# Designing a minibinder for a rice malectin-like domain

The surface this binder covers is a stretch of β-sheet, where aliphatic side chains lie among charged and aromatic ones, together with nearby loops and short helices. It belongs to a malectin-like domain-containing protein from Oryza, and the binder is a 72-residue minibinder.

Target sequence: MLVERRKCNGVDEVGEISFISIDCGLEADSSYLGDLTGLTYVPDGPYIDGGENQKVTTVYRNRWWGPDTRTLHTVRSFPSAKGQRNCYSLPTHVGSKYLIRLDFLYGNYDGMDNPSLKFNLTLGVKHWDTVSLDTTDGNDGYNVHEAVFVAWASWAPVCLINIGQGTPFVSTVELRPLGILP

Starting binder: MKIKSPSRFEQKGNNLILIYQVGDKELRIKIDLDLVDKVPLFSFSNGKLRVFDSDGKEVDVSSLAKITIEEV

Modelled complex:
């Protein structure tokens, strides 16, 4: 989850600053207000086709219980063939600066006790990063991957790519316009 | 019982501050947003920064980004 101190510089007539906060794997019509952020977290269904909603097990929900942890309690998983792309479509404004953030908490949602998971991320058609999770580490494999970019189109595809080393999944997808100073 | 929490970020002026939990400490990475105009992609994972040019080639960030690491 992202906590943000916002500076208002008066973007008004076209200037709706769009904060997108997606709780992946959340059921339709189950949006909620974040305790500390004050932001509305929404289901990911409108932003992606495919995948399955899943719930992190009770053991891990208890370890990750407190303010700002609710977004880690559900995931969308992509039980797909090697090489398959699984993409969120996020709205952007050309020329604006954004932070894209993906959080990952495996939480043994599938009951398989997988000790490690690996899959690729792309932003648009370009390789962004490789997610490599050690789910047995002292932080339950919790990982965050962030990118800062200048938008090139009216939307940005953010894709998880199956590379044959476990099932890709994601807990949270967030898109934030970054502060605008002259 | 130790309760875990996700990492965070803050904006302060023209700076983005990324906050990562590493063990029992926080790492804070500060980036000047003016640098984003010069390179198409900054990528961060668990306190590691990588920067890519328009051809997707990773570039040396030593002269392009200011990184301050603070422990709490």
């Amino acid at each position: 989850m992202l906590v943000e101190r916002r500076k208002c510089n008066g973007v008004d007539e076209v200037g709706e600053i769009s904060f997108i906060s997606i709780d992946c794997g959340l059921e339709a019509d189950s949006s909620y207000l974040g305790d500390l952020t004050g932001l509305t977290y929404v289901p990911d269904g409108p932003y992606i086709d495919g995948g399955e909603n899943q719930k992190v097990t009770t053991v891990y929900r208890n370890r990750w219980w407190g303010p700002d942890t609710r977004t880690l309690h559900t995931v969308r998983s992509f039980p797909s063939a090697k090489g398959q792309r699984n993409c969120y479509s996020l709205p952007t404004h050309v020329g604006s600066k954004y932070l894209i953030r993906l959080d990952f908490l495996y939480g043994n949602y599938d009951g398989m006790d997988n000790p490690s998971l690996k899959f690729n991320l792309t932003l648009g058609v370009k390789h962004w990063d490789t997610v490599s999770l050690d789910t047995t580490d002292g932080n339950d494999g919790y990982n965050v991957h962030e990118a800062v970019f200048v938008a090139w189109a009216s939307w940005a595809p953010v894709c998880l790519i199956n590379i044959g080393q476990g099932t890709p999944f994601v807990s949270t997808v967030e898109l934030r316009p970054l502060g605008i100073l002259p | 019982m130790k309760i875990k929490s996700p990492s965070r970020f803050e904006q302060k002026g023209n700076n983005l501050i990324l906050i990562y939990q590493v063990g029992d400490k926080e790492l804070r990475i500060k980036i000047d947003l003016d640098l984003v105009d010069k390179v198409p992609l900054f990528s961060f994972s668990n306190g590691k920064l990588r920067v890519f040019d328009s051809d997707g080639k990773e570039v040396d960030v030593s002269s392009l980004a200011k990184i301050t690491i603070e422990e709490v």

All structures and binding effects here are computed, and none has been measured. Each variant is compared with the best design so far, called the working design.

## S7E and R50F

With S7E and R50F, the binder is less likely to bind, by the model. On the binder's first strand, Ser7 hydrogen-bonds to target Arg101 and Tyr142, while binder Arg50 forms a salt bridge with target Asp129. Phenylalanine cannot supply that charge, but the variant has no reliable pose, so any explanation is tentative.

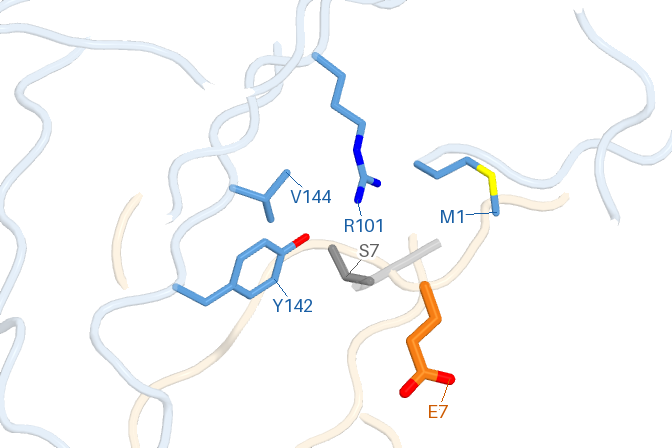
S7E laid onto the earlier pose near target Arg101 and Tyr142, with the old side chain gray, the new orange and target residues blue. Here and below, any dashes link polar atoms that lie close in one sampled model; the discussion ignores those that don't recur across predictions.

## I3E

I3E increases predicted affinity and is kept. Both side chains only graze the target from the binder's N-terminal loop. The gain may come from neighboring Lys2, which now makes a backbone hydrogen bond with target Arg63, rests against Trp64 and forms a salt bridge with Asp140.

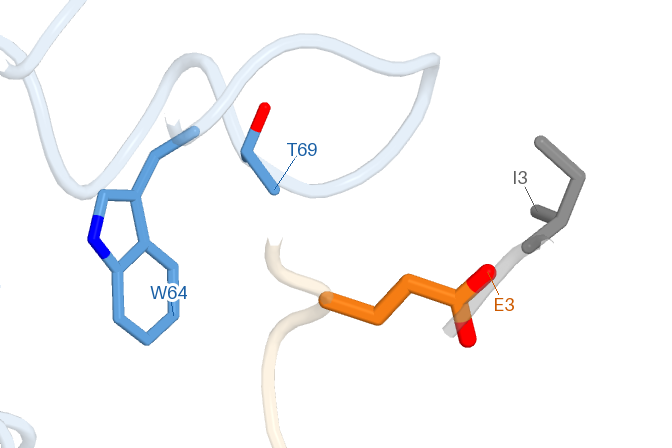
I3E near target Trp64 and Thr69, with the old binder laid onto the new pose.

## K4Q and N46L

The modelled interaction gets much weaker with K4Q and N46L. Binder Lys4 hydrogen-bonds to target Thr71 and touches Leu72, whereas glutamine lies against Trp64. Leucine cannot reproduce the hydrogen bond from binder Asn46 to target Asn143, and the binder's Lys2 contacts disappear too. Either substitution could be responsible.

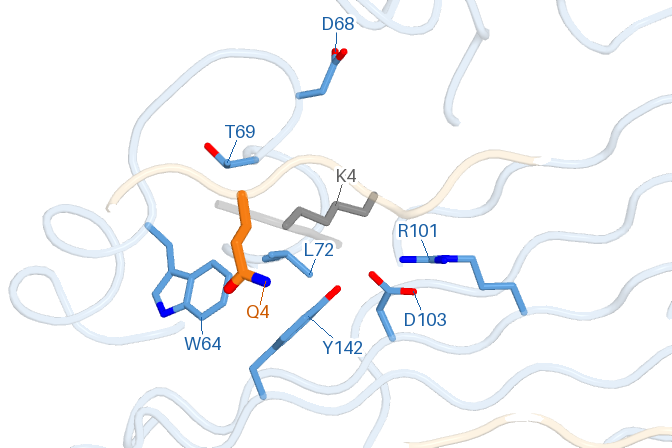
K4Q among target Trp64, Thr69 and Leu72.

## L33V

L33V is computed to be unfavorable. In the binder's helix, Leu33 leans on target Lys97. The shorter valine makes a backbone hydrogen bond there and touches target Leu178, but the pose shifts and binder Lys2 loses its contacts, which may outweigh those gains.

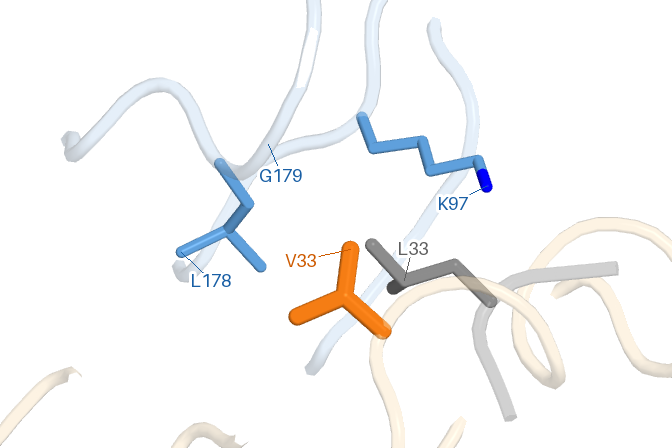
L33V beside target Lys97 and Leu178.

## V36L and S43V

V36L with S43V is superior by the score, and both are carried forward. Helix residue Leu36 keeps valine's contacts with target Lys97 and Val148 but leaves Phe149. On the binder's fourth strand, Val43 trades serine's hydrogen bonds to target Trp128 and Asp129 for nonpolar contact with the tryptophan. Binder Arg8 and Phe9 also engage target Glu146. The credit cannot be divided here.

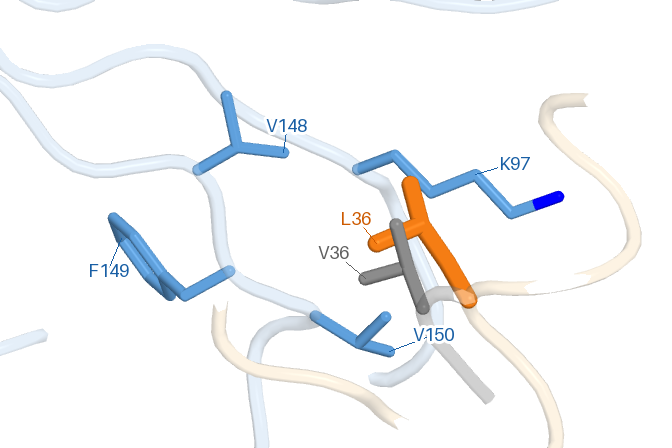
V36L with target Lys97, Val148, Phe149 and Val150.

## F42S

Predicted affinity decreases with F42S. Binder residue 42 pairs with target Val148 through its backbone, and serine preserves that bond. Yet the pose moves, and the binder's N-terminus loses contacts with target Arg63, Trp65 and Gly138. A sizeable nonpolar side chain may help hold this binder strand in place.

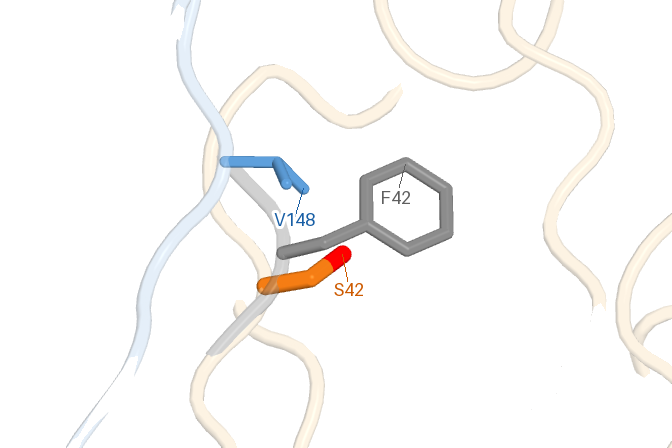
F42S next to target Val148.

## S7P

S7P makes binding less likely, by the model. Proline gives up the hydrogen bond from binder Ser7 to target Glu146, instead touching Val144 and bonding to Arg101 through its backbone. The pose shifts and binder Lys2 lets go of target Arg63. Lacking both a hydroxyl and a backbone NH, proline probably suits this strand position poorly.

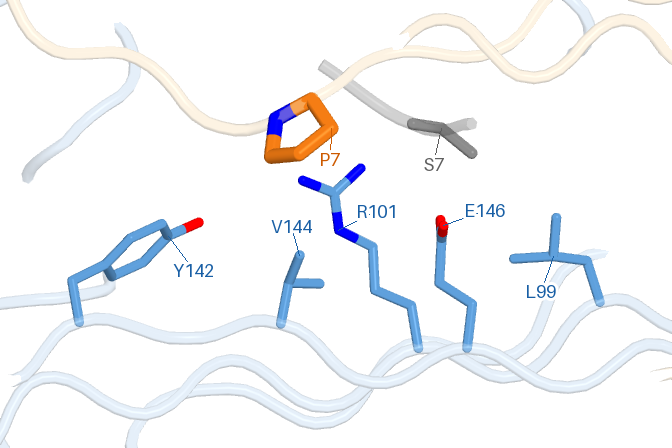
S7P near target Arg101, Val144 and Glu146.

## F42M

F42M strengthens the modelled interaction and joins the working design. The backbone bond to target Val148 is unchanged, so the contacts do not explain the gain. Methionine may retain the nonpolar bulk that serine lacks while fitting more flexibly than phenylalanine.

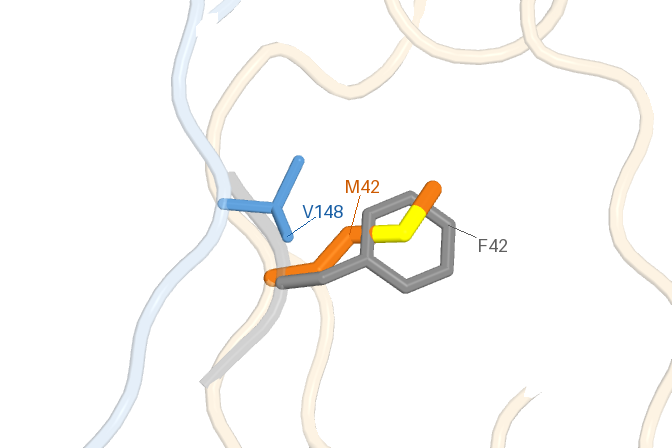
F42M next to target Val148.

## E3D and S5Y

E3D plus S5Y is inferior by the score. Binder Glu3 now touches target Pro67, but the shorter aspartate finds no lasting partner. Tyr5 only brushes the surface, losing serine's backbone hydrogen bonds to target Arg101 and Tyr142. The pose shifts and binder Met1 and Lys2 lose contacts, suggesting a displaced N-terminal loop.

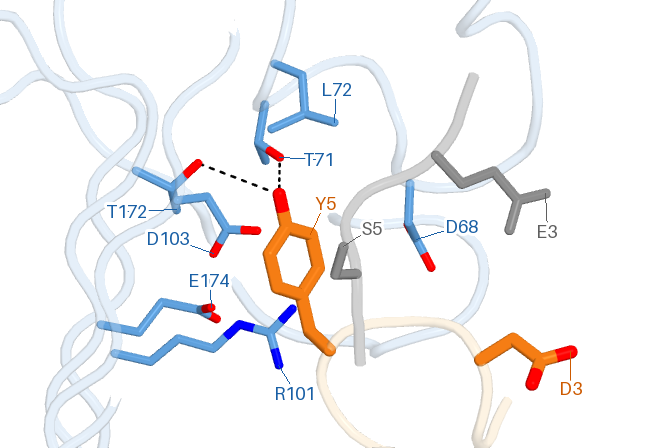
S5Y and E3D near target Asp68, Leu72 and Arg101, with the old binder laid onto the new pose.

## N14V and M42Q

Predicted affinity decreases sharply with N14V and M42Q. Binder position 14 has no stable target contact in either form, and Gln42 keeps the backbone bond to target Val148. Binder Arg8 and Phe9, however, leave target Glu146. As with serine, polarity at position 42 may be the problem, though N14V could contribute.

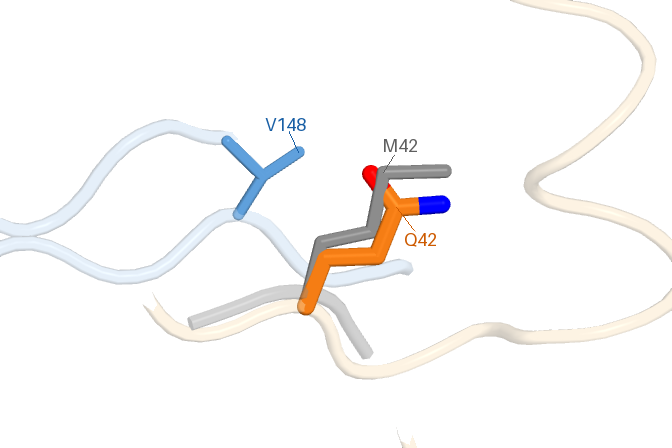
M42Q next to target Val148.

## M1Q and F9L

The pair M1Q and F9L is computed to be unfavorable. Glutamine loses binder Met1's contact with target Trp65. Binder Phe9 spans target Leu99, Glu146 and Val148, while the smaller leucine keeps only Leu99 of these and meets the target's own Met1 and Leu2. The pose shifts, perhaps because the ring helps seat the first strand.

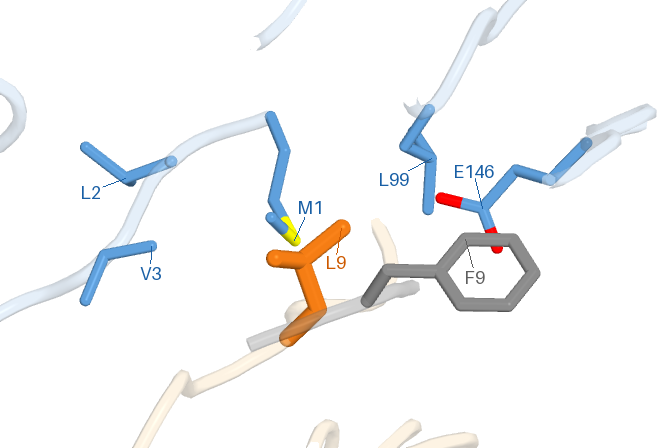
F9L near target Met1, Leu2, Leu99 and Glu146, with the old binder laid onto the new pose.

## L18N and S45H

L18N and S45H make the binder more likely to bind, by the model, and both stay. Binder Leu18 has no persistent target contact, and asparagine just skims target Glu146. Binder Ser45 hydrogen-bonds to target Asp129, whereas histidine both bonds to and lies against Asn143 and His145, as a polar ring can. Binder Phe44 also regains backbone pairing with target Glu146. His45 is the more plausible contributor, but it is not tested alone.

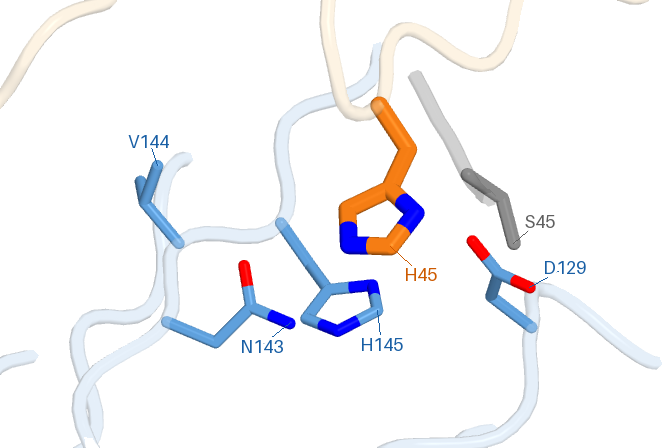
S45H near target Asp129, Asn143 and His145, with the old binder laid onto the new pose.

## M1L

M1L leaves predicted affinity about the same and is not adopted. Binder Met1 rests on target Trp65, which leucine hardly reaches, so that contact seems to contribute little.

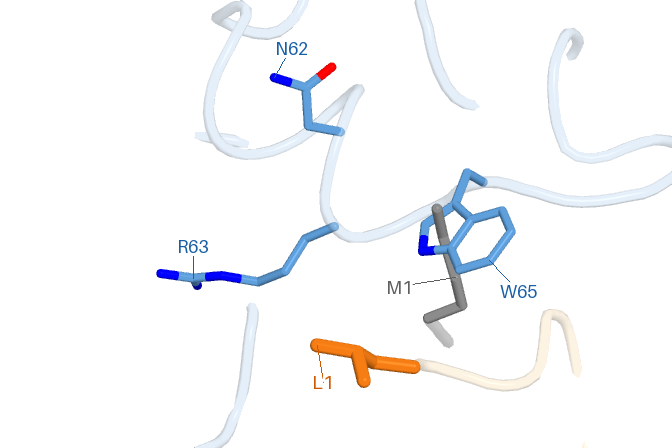
M1L near target Arg63 and Trp65.

## V43S

Reverting with V43S is level by the score, so valine stays. Serine swaps nonpolar contact with target Trp128 for hydrogen bonds to Trp128 and Asp129, and binder Arg50 regains its salt bridge to Asp129. The two arrangements seem interchangeable, hinting that V36L mattered more in the earlier pair.

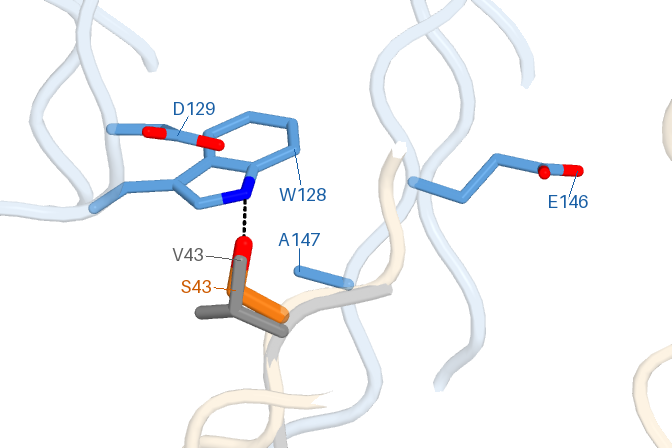
V43S beside target Trp128 and Asp129.

## K4L and S7E

The modelled interaction gets weaker with K4L and S7E. Binder Lys4 contacts target Asp68, Thr71 and Leu72, and binder Ser7 hydrogen-bonds to target Arg101 and Glu146. Neither replacement holds a contact, and the pose shifts. Leucine lacks lysine's hydrogen-bonding tip, and glutamate may be repelled by Glu146, but their effects are not separated.

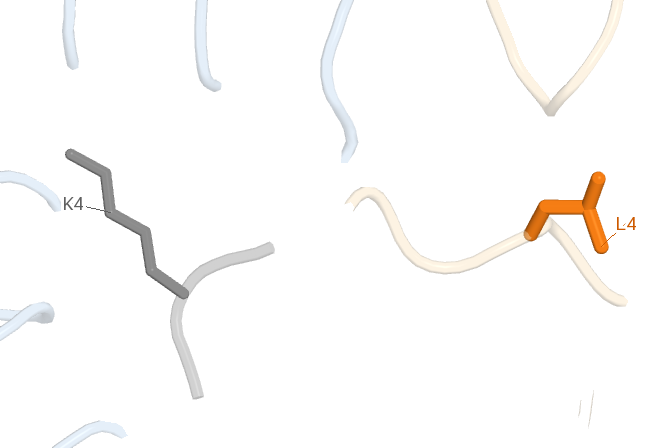
K4L with the old binder laid onto the new pose, and no target residue close enough to draw.

## S5F and V43M

S5F with V43M is computed to be roughly neutral and is set aside. Binder Phe5 exchanges a hydrogen bond to target Arg101 for packing against Trp64, Thr69, Leu72 and Tyr142. Binder Met43 reaches target Lys126 as well as Trp128. A broader footprint does not guarantee a better prediction.

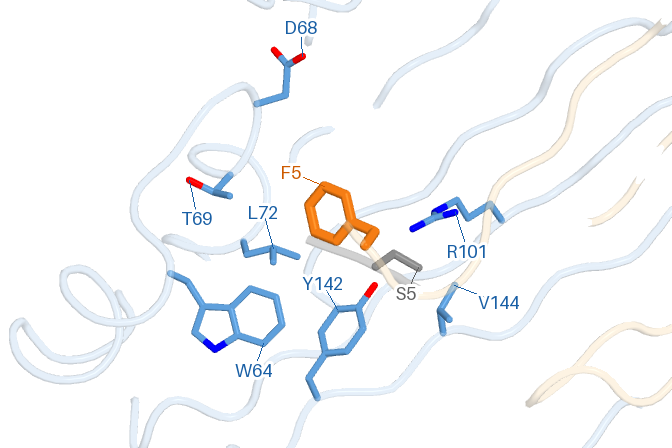
S5F among target Trp64, Thr69, Leu72 and Tyr142.

## K2P and R8Q

Predicted affinity holds about steady with K2P and R8Q, so the working design stands. Binder position 8 has no regular target partner before or after. Pro2 keeps contact with target Trp64 but loses lysine's backbone bond to Arg63 and salt bridge to Asp140. Their loss in earlier variants may therefore be a symptom of wider displacement.

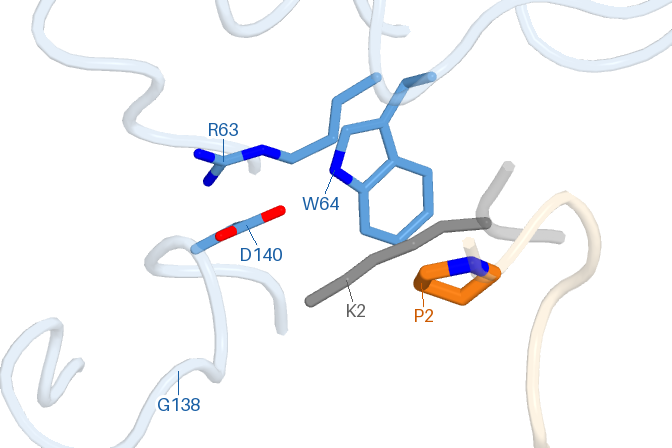
K2P near target Arg63, Trp64 and Asp140.

## The final design

The best design carries I3E, L18N, V36L, F42M, S43V and S45H. It is far superior to the start by the score, and its interface is predicted with confidence.

Final binder: MKEKSPSRFEQKGNNLINIYQVGDKELRIKIDLDLLDKVPLMVFHNGKLRVFDSDGKEVDVSSLAKITIEEV

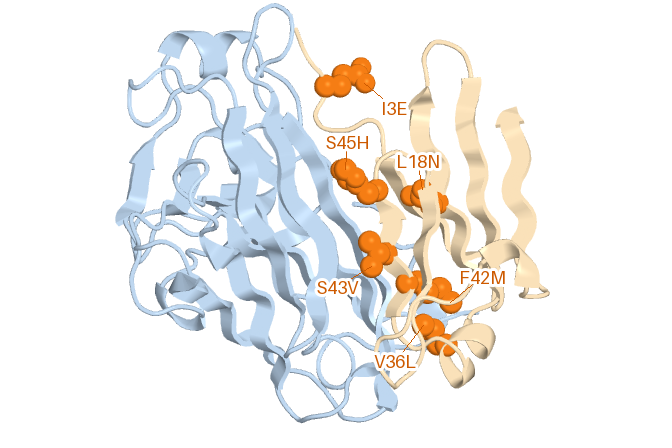
The final complex, with the target pale blue, the binder pale orange and the changed side chains as orange spheres.

## What this target wants from a binder

The predictions favor extending the target's sheet, with binder Pro40, Met42 and Phe44 pairing through their backbones with target Val150, Val148 and Glu146. Binder position 42 does best with methionine, and 45 appears to suit a polar ring against target Asn143 and His145. Alongside, the models favor binder Leu33 and Leu36 over the patch formed by target Lys97, Val148, Val150 and Leu178, and probably an aromatic binder residue 9 over target Leu99.

Near the binder's N-terminus, they favor glutamate over isoleucine at 3, lysine at 4 facing target Thr71, and a small hydrogen-bonding serine at 7 by target Arg101 and Glu146. Binder positions 1, 2, 8 and 43 look more tolerant.

The predictions argue against proline at binder position 7, valine at 33 and serine at 42. On evidence from paired substitutions only, they also discourage glutamate at 7, glutamine at 42 and replacing Lys4.